# Swaps in a minibinder against polynucleotide kinase

A tryptophan, the only one in the target sequence, marks the site where a 63-residue minibinder meets polynucleotide kinase. In the starting model, the binder's first helix lies across this tryptophan and nearby aromatic residues, while its strand pairs with a target strand.

Target (possibly a single domain of the enzyme): MKIATWDIDGVIFLGEDLPGCTPRPNDFIITGRSFEEADETLEMLHERGIHNRVFFNPIPFHKKTRESSGIHKANTIIYLLRNGYDVVYHFEDDPIQEEIIEKMVPEIKVIRINHKNEIELENVRQGER

Starting binder: MEKITLKLTPAQQNVFISLLLAYTFGDEPDIEAFEKLSKEERKEVLETFKKYFPDADFKELKV

Folding the sequences together gives this model.
């Protein structure tokens, strides 16, 4: 059965009253949020009617990085593929994590969410190269 | 393998993802969300989707 995986921050949760994505009921959520954040995170998801299984980051809150979060997500997708889940898409907003997942799991397609109003134009201009 | 990087507003991206799920999994497109977009936003979303999936056809969607 084909499934997708979904990041939380920047995908499901956009902050304030912005409408985030709602994952399909049979899909999995894979988050860089640590187990220390699990109770609060599940409560927020349940308030939205979202009850998908969530794979939390095993790295503690104060030690995780964008890179370690990307590796966690890639490892989780590999685990799902090895257990017979046909993961087709991963929805992600972080370009560093996208690159890591694409490198580690080239057989899936990462859908990079890049909100037009949230792009920092100075980051795409010269001067930081 | 073609990368998909979306540069759309949040409302447009929700519609795009709805279309992707419909195209890939056979789900119903979110017509209400599409109709809340402006005419220009509707065109941009469909053109963006057709860029990646040229044989897609969503006859329920009016621009």
């Amino acid at each position: 059965m084909k499934i997708a995986t979904w990041d939380i921050d920047g995908v499901i949760f956009l902050g304030e009253d912005l409408p985030g994505c709602t994952p399909r009921p049979n899909d999995f959520i894979i988050t860089g949020r640590s187990f220390e954040e699990a109770d609060e995170t599940l409560e927020m998801l349940h308030e939205r009617g979202i009850h998908n299984r969530v794979f939390f980051n095993p790295i503690p809150f104060h030690k995780k990085t964008r890179e370690s979060s990307g590796i966690h997500k890639a490892n989780t997708i590999i685990y799902l593929l090895r257990n017979g889940y046909d993961v087709v898409y991963h929805f992600e907003d972080d370009p560093i994590q996208e690159e890591i997942i694409e490198k580690m799991v080239p057989e899936i397609k990462v859908i990079r969410i890049n909100h037009k109003n949230e792009i920092e134009l100075e980051n795409v201009r010269q001067g930081e190269r | 393998m073609e990368k998909i990087t979306l540069k759309l507003t949040p409302a447009q991206q929700n519609v795009f993802i709805s279309l992707l799920l419909a195209y890939t999994f056979g789900d119903e497109p979110d017509i209400e969300a599409f109709e809340k977009l402006s005419k220009e936003e509707r065109k941009e979303v469909l053109e963006t989707f057709k860029k990646y999936f040229p044989d897609a056809d969503f006859k329920e969607l009016k621009v």

Every structure and every effect on binding described here is predicted by computation, not measured. Each round makes swaps in the binder and compares the result with the parent sequence, meaning the best design so far.

## Round 1: T5I+D27E

Problem: Binder strand residue T5 grazes target E98, R112 and N114, and loop residue D27 forms a salt bridge with target R24. What does T5I+D27E do?

Solution: The modelled interface improves, and both swaps enter the parent sequence. I5 packs against target R112, while E27 keeps the bridge and adds packing on R24. Nearby contacts shift too, including a new bridge from binder K3 to target E98. Either swap may help by covering the nonpolar part of an arginine.

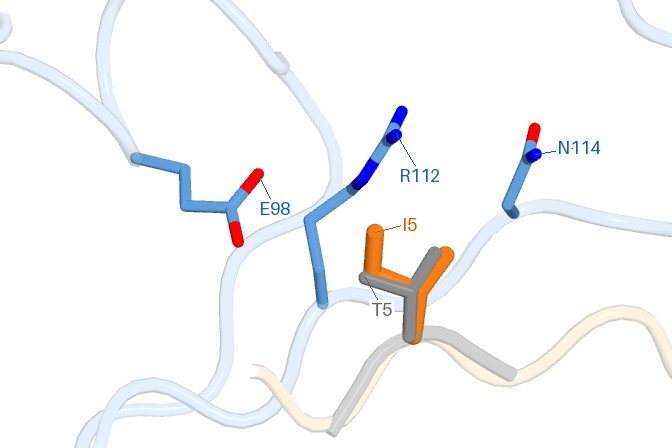
T5I beside target E98, R112 and N114, with the old side chain gray, the new one orange and target residues blue. In every panel, a dashed line is a polar contact in that particular model; the text follows the consensus of the predictions, so the two can differ.

## Round 2: L21A

Problem: L21, in the binder's first helix, rests against target W6 and R24. What happens with alanine there?

Solution: Predicted affinity increases greatly, and L21A is carried forward. A21 only brushes target R24, and the bridge from binder K3 to target E98 disappears. Lost contacts do not explain a gain, though leucine may have been crowding the helix against the target.

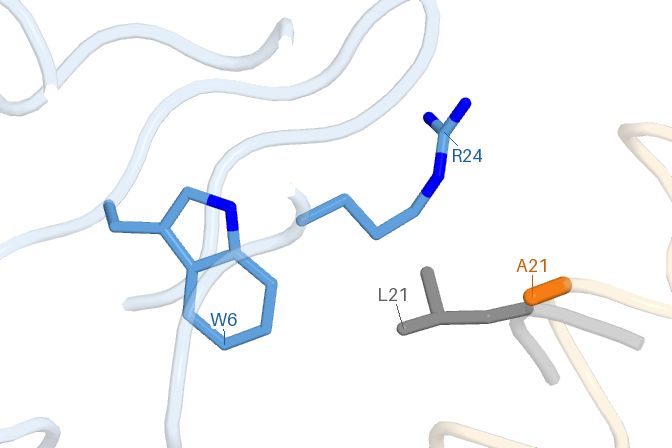
L21A with target W6 and R24.

## Round 3: L20I+E44N

Problem: Binder L20, in the first helix, packs against target Y89, F91 and I111. E44, in the third helix, forms a salt bridge with target K116. How does L20I+E44N fare?

Solution: The predicted effect is strongly negative, so the parent sequence stays. No reliable binding arrangement emerges. Asparagine lacks the charge for a salt bridge and isoleucine branches closer to the backbone, but this round cannot separate the two effects.

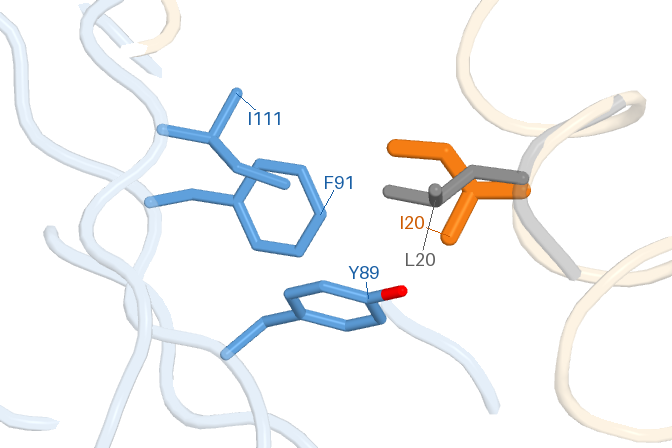
L20I with target Y89, F91 and I111.

## Round 4: Q13M

Problem: Binder Q13, in the first helix, lies against target I113 and H115. What does methionine change?

Solution: The modelled interface improves, and Q13M joins the parent sequence. M13 touches the same residues, while binder L20 loses contact with target I111. A flexible nonpolar side chain probably suits the surface of I113 better than a polar amide does.

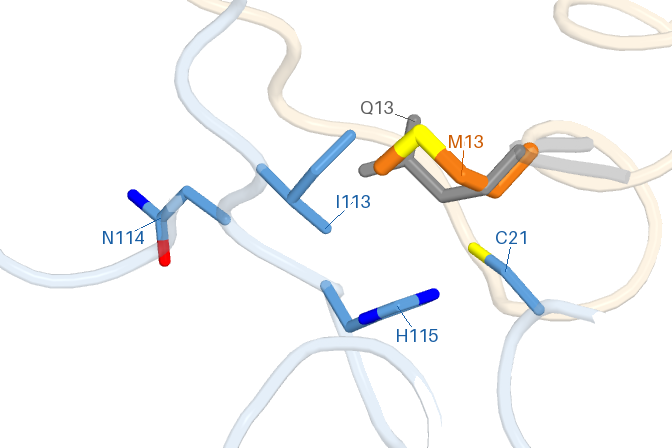
Q13M with target C21, I113, N114 and H115.

## Round 5: K3Y

Problem: K3, just before the binder's strand, forms salt bridges with target E99 and E102. What follows from a tyrosine?

Solution: Predicted affinity decreases, and the swap is dropped. Y3 packs against target E98 and E102, but the bridges vanish, as do the contacts of binder K7 with target K116 and binder P10 with target L14. This acidic helix seems to prefer a positive charge.

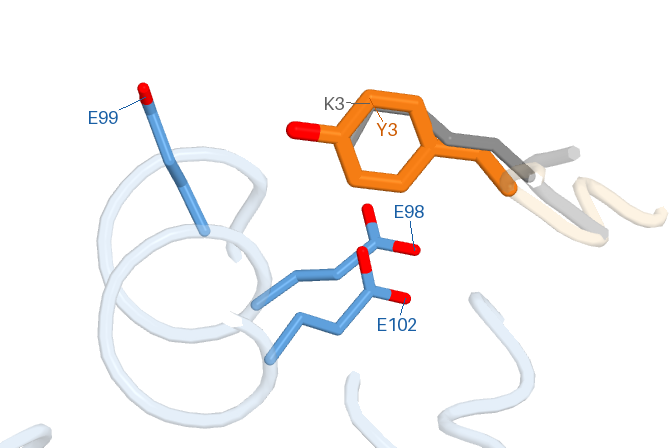
K3Y with target E98, E99 and E102.

## Round 6: T9W

Problem: T9, in the loop between the binder's strand and first helix, touches target K116. How does tryptophan compare?

Solution: The predicted effect is neutral, and the parent sequence keeps T9. W9 also leans on target K116 and finds no new partner, so its extra bulk probably faces solvent.

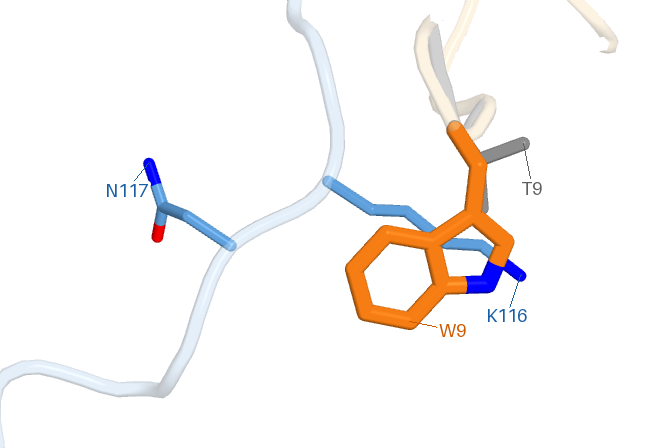
T9W with target K116 and N117.

## Round 7: K7R

Problem: Binder strand residue K7 packs against target K116. What does arginine do in its place?

Solution: Predicted affinity is about unchanged, and the swap is not kept. R7 packs against target N114 and K116, hydrogen-bonds to the backbone of H115 and forms a salt bridge with E120. These additions may be offset by the cost of ordering and dehydrating a long, charged side chain.

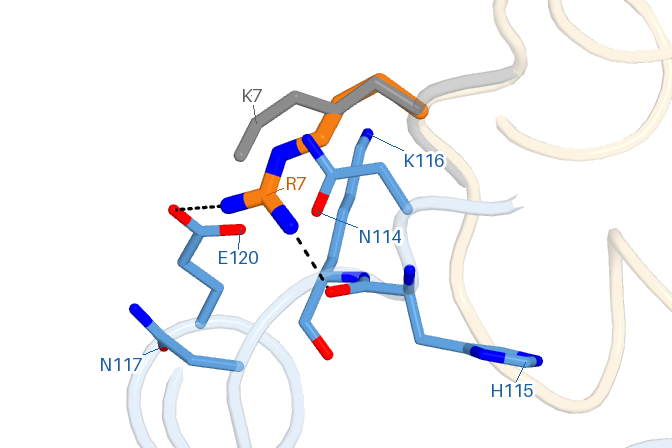
K7R with target N114, H115, K116, N117 and E120.

## Round 8: L6Y

Problem: Binder strand residue L6 packs against target I111, and its backbone hydrogen-bonds to the backbones of target R112 and N114. What is the effect of tyrosine?

Solution: The modelled interface deteriorates sharply, and L6 stays. The variant has no dependable placement on the target. A large ring may not fit where the strands pair.

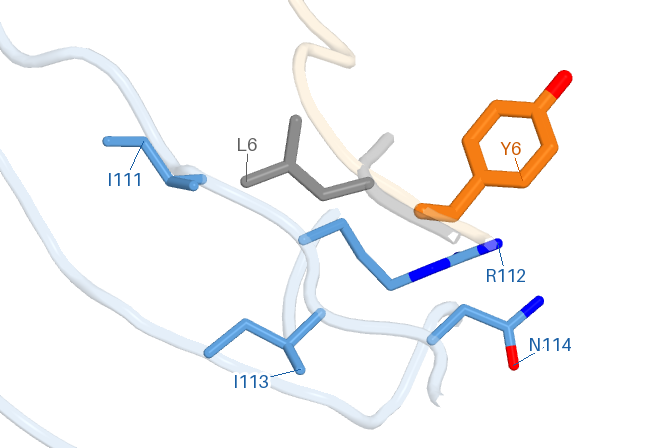
L6Y with target I111, R112, I113 and N114.

## Round 9: L6H

Problem: Binder L6 again lies against target I111, with backbone bonds to R112 and N114. How does histidine fare?

Solution: Predicted affinity decreases steeply, leaving the parent sequence as it is. Again the binding arrangement is uncertain. Histidine and tyrosine both bring a rigid ring with a polar group, which suggests that this spot suits an aliphatic side chain.

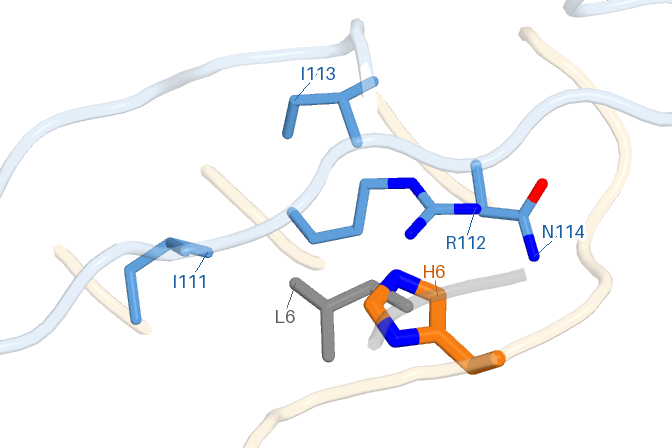
L6H with target I111, R112, I113 and N114.

## Round 10: I17R

Problem: I17, in the binder's first helix, sits against target W6 and C21. What happens when it becomes arginine?

Solution: The predicted effect is negative, and the swap is set aside. R17 keeps both partners, reaches target R24 and hydrogen-bonds to the backbone of T22. Binder N14 also gains contacts, while binder K7 leaves target K116. Placing a charge on a nonpolar patch, near another arginine, probably costs more than the new contacts return.

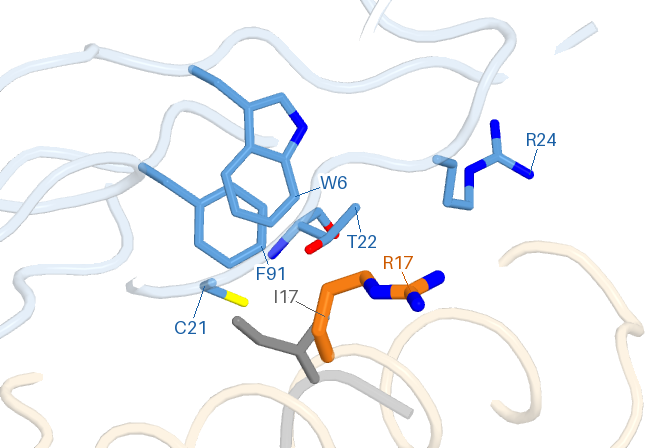
I17R with target W6, C21, T22, R24 and F91.

## Round 11: T9L+N14A

Problem: Binder loop residue T9 touches target K116, and helix residue N14 skims target G20, C21 and T22. What does T9L+N14A do?

Solution: The modelled interface is essentially unchanged, and neither swap is kept. L9 packs against target K116 and L121, while A14 makes no lasting contact. Both positions appear tolerant, although opposing effects could cancel.

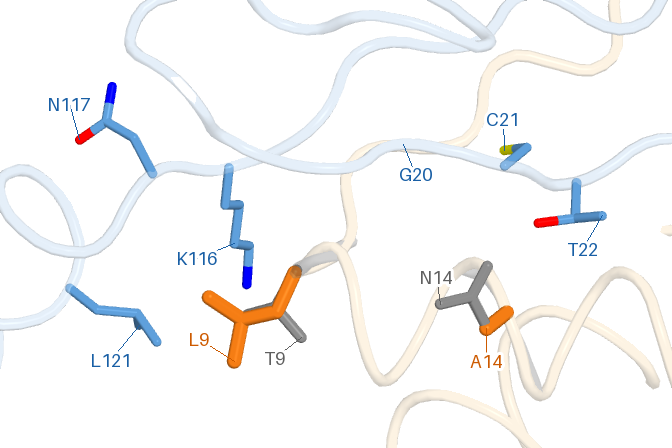
T9L+N14A with target G20, C21, T22, K116, N117 and L121.

## Round 12: I17N

Problem: Binder I17 covers target W6 and C21 from the first helix. How does asparagine compare?

Solution: Predicted affinity decreases, so I17 remains. N17 touches target W6 but not C21, and binder M13 loses target H115. With both charged and neutral polar replacements faring worse, the position likely needs a hydrophobic side chain.

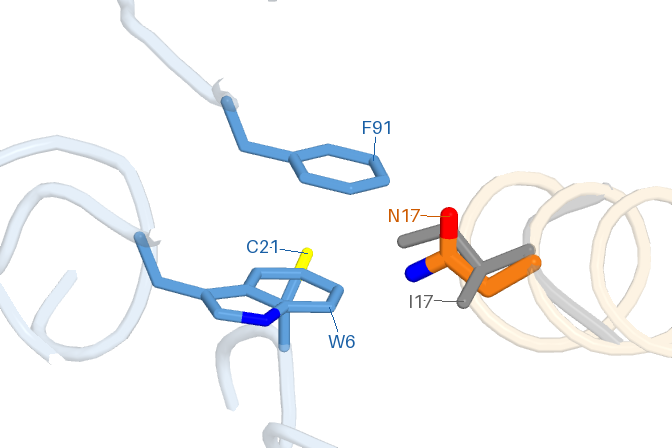
I17N with target W6, C21 and F91.

## Round 13: K7G+L20I

Problem: Binder strand residue K7 lies against target K116, and helix residue L20 against target Y89 and F91. What follows from K7G+L20I?

Solution: The predicted effect is about neutral, and the parent sequence stands. G7 hardly reaches target N114 and K116, while I20 keeps both aromatic partners. Isoleucine can therefore be accommodated here. That casts suspicion on E44N in round 3, though it is never tested alone and the parent sequence has since changed.

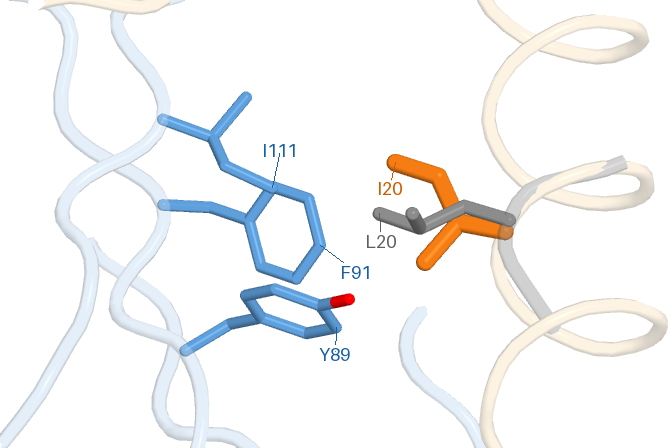
L20I with target Y89, F91 and I111.

## Round 14: I5L+F53R

Problem: Binder strand residue I5 packs against target R112, and loop residue F53 grazes target Y89. How does I5L+F53R fare?

Solution: The modelled interface deteriorates severely, and both swaps are discarded. The complex cannot be modelled with confidence. Leucine favors strands less than isoleucine does, and replacing phenylalanine with a charge could disturb the binder's fold, so either might be responsible.

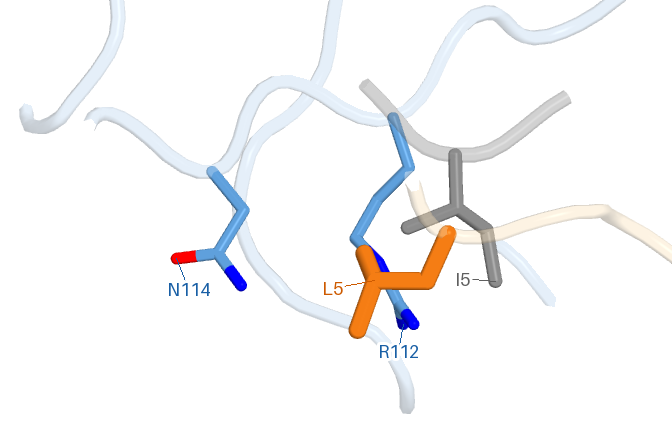
I5L, with the variant overlaid on the parent sequence's pose, beside target R112 and N114.

## Round 15: L8V+F53Y

Problem: L8, at the end of the binder's strand, shares a backbone hydrogen bond with target K116. Binder loop residue F53 lightly touches target Y89. What does L8V+F53Y do?

Solution: Predicted affinity decreases greatly, and neither swap is adopted. V8 loses the backbone bond and binder T9 comes away from target K116. Y53 hydrogen-bonds to target Y89, and the first helix gains packing on target C21 and I111. The strand's end may be loosening, but F53 changes in both this round and round 14, so the cause remains open.

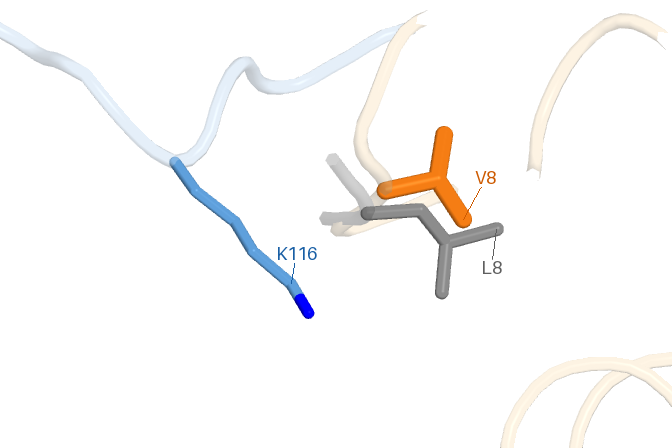
L8V with target K116.

## Round 16: F25V

Problem: F25, at the end of the binder's first helix, nestles among target K2, I3, R24, V88 and Y89. What is the effect of valine?

Solution: The predicted effect is negative, and F25 is retained. V25 makes only glancing contact with target K2 and R24. Binder T24 picks up target K2 and binder M13 reaches target C21, but valine seems too short to fill the space the ring leaves.

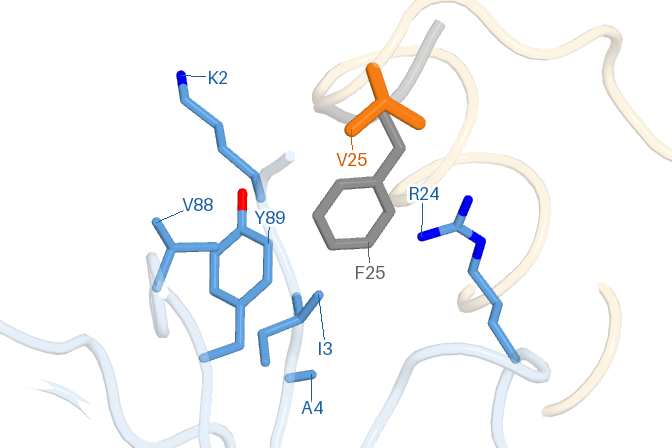
F25V with target K2, I3, A4, R24, V88 and Y89.

## Round 17: L6V+T9N

Problem: Binder L6 packs against target I111 and pairs through its backbone with target R112 and N114, while binder T9 touches target K116. What follows from L6V+T9N?

Solution: Predicted affinity holds about level, and the parent sequence is unchanged. V6 loses target I111 but keeps the backbone bonds, binder L8 adds one to target N114, and N9 only skims target H115 and K116. Unlike the rings tried at position 6, a small aliphatic residue appears compatible with strand pairing.

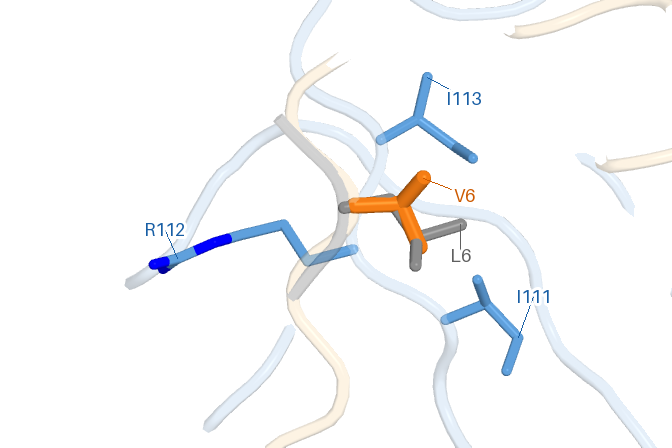
L6V with target I111, R112 and I113.

## Round 18: T24V

Problem: T24, in the binder's first helix, both packs against and hydrogen-bonds to target Y89. What happens with the similarly shaped valine?

Solution: The modelled interface deteriorates, and T24 stays. V24 keeps the packing, but with a methyl in place of the hydroxyl it cannot make the hydrogen bond. That loss is the likely cause.

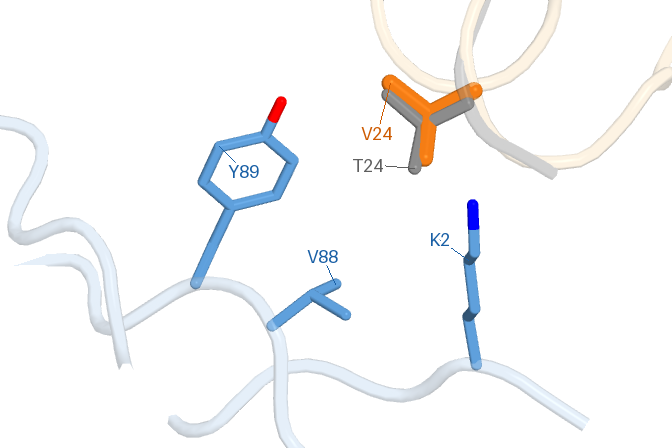
T24V with target K2, V88 and Y89.

## Round 19: F25A

Problem: Binder F25 contacts target K2, I3, R24, V88 and Y89 from the end of the first helix. How does alanine fare?

Solution: The predicted effect is strongly negative, and the swap is not kept. A25 has no steady contact with the target, although binder M13, A21 and T24 gain packing on target C21, R24 and K2, respectively. The penalty grows from valine to alanine, suggesting that filling this pocket matters.

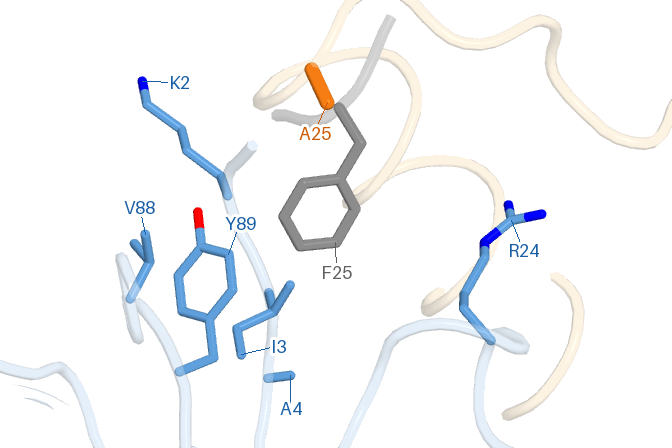
F25A with target K2, I3, A4, R24, V88 and Y89.

## The resulting design

The best design overall carries T5I+Q13M+L21A+D27E. Its modelled interface is confidently placed and greatly improved over the start.

Final binder: MEKIILKLTPAQMNVFISLLAAYTFGEEPDIEAFEKLSKEERKEVLETFKKYFPDADFKELKV

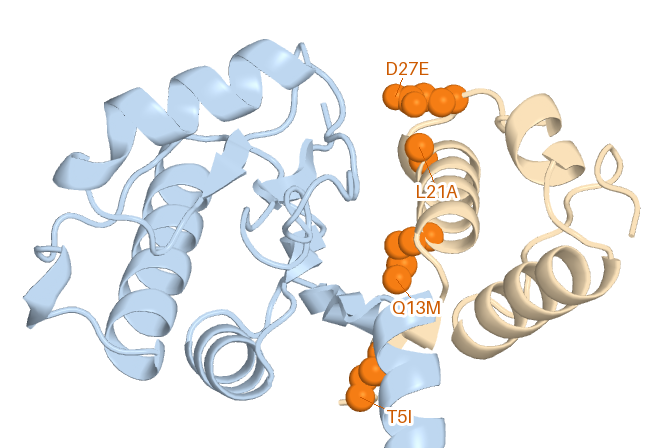
The whole final complex, with the target pale blue, the binder pale orange and side chains that differ from the start as orange spheres.

## What this target wants

The predictions favor a binder strand whose backbone at positions 4, 6 and 8 pairs with target R112, N114 and K116. Position 6 suits leucine or valine, and tyrosine and histidine are best avoided there. A positive charge at binder position 3 complements target E99 and E102. Binder I5 and E27, introduced together, lie against target R112 and R24, respectively.

Along the binder's first helix, the models prefer methionine at 13 against target I113 and H115, a hydrophobic residue at 17 over target W6 and C21, and leucine or isoleucine at 20 against target Y89 and F91. They also favor a small residue at 21, threonine's hydroxyl at 24 for target Y89, and phenylalanine's bulk at 25. Polar residues at 17 and smaller ones at 25 lower predicted affinity.

Binder positions 7, 9 and perhaps 14 look permissive, and extra contacts from 7 and 9 bring no predicted gain. Binder L8, E44 and F53 are prudent to keep, although the evidence for each comes only from paired swaps.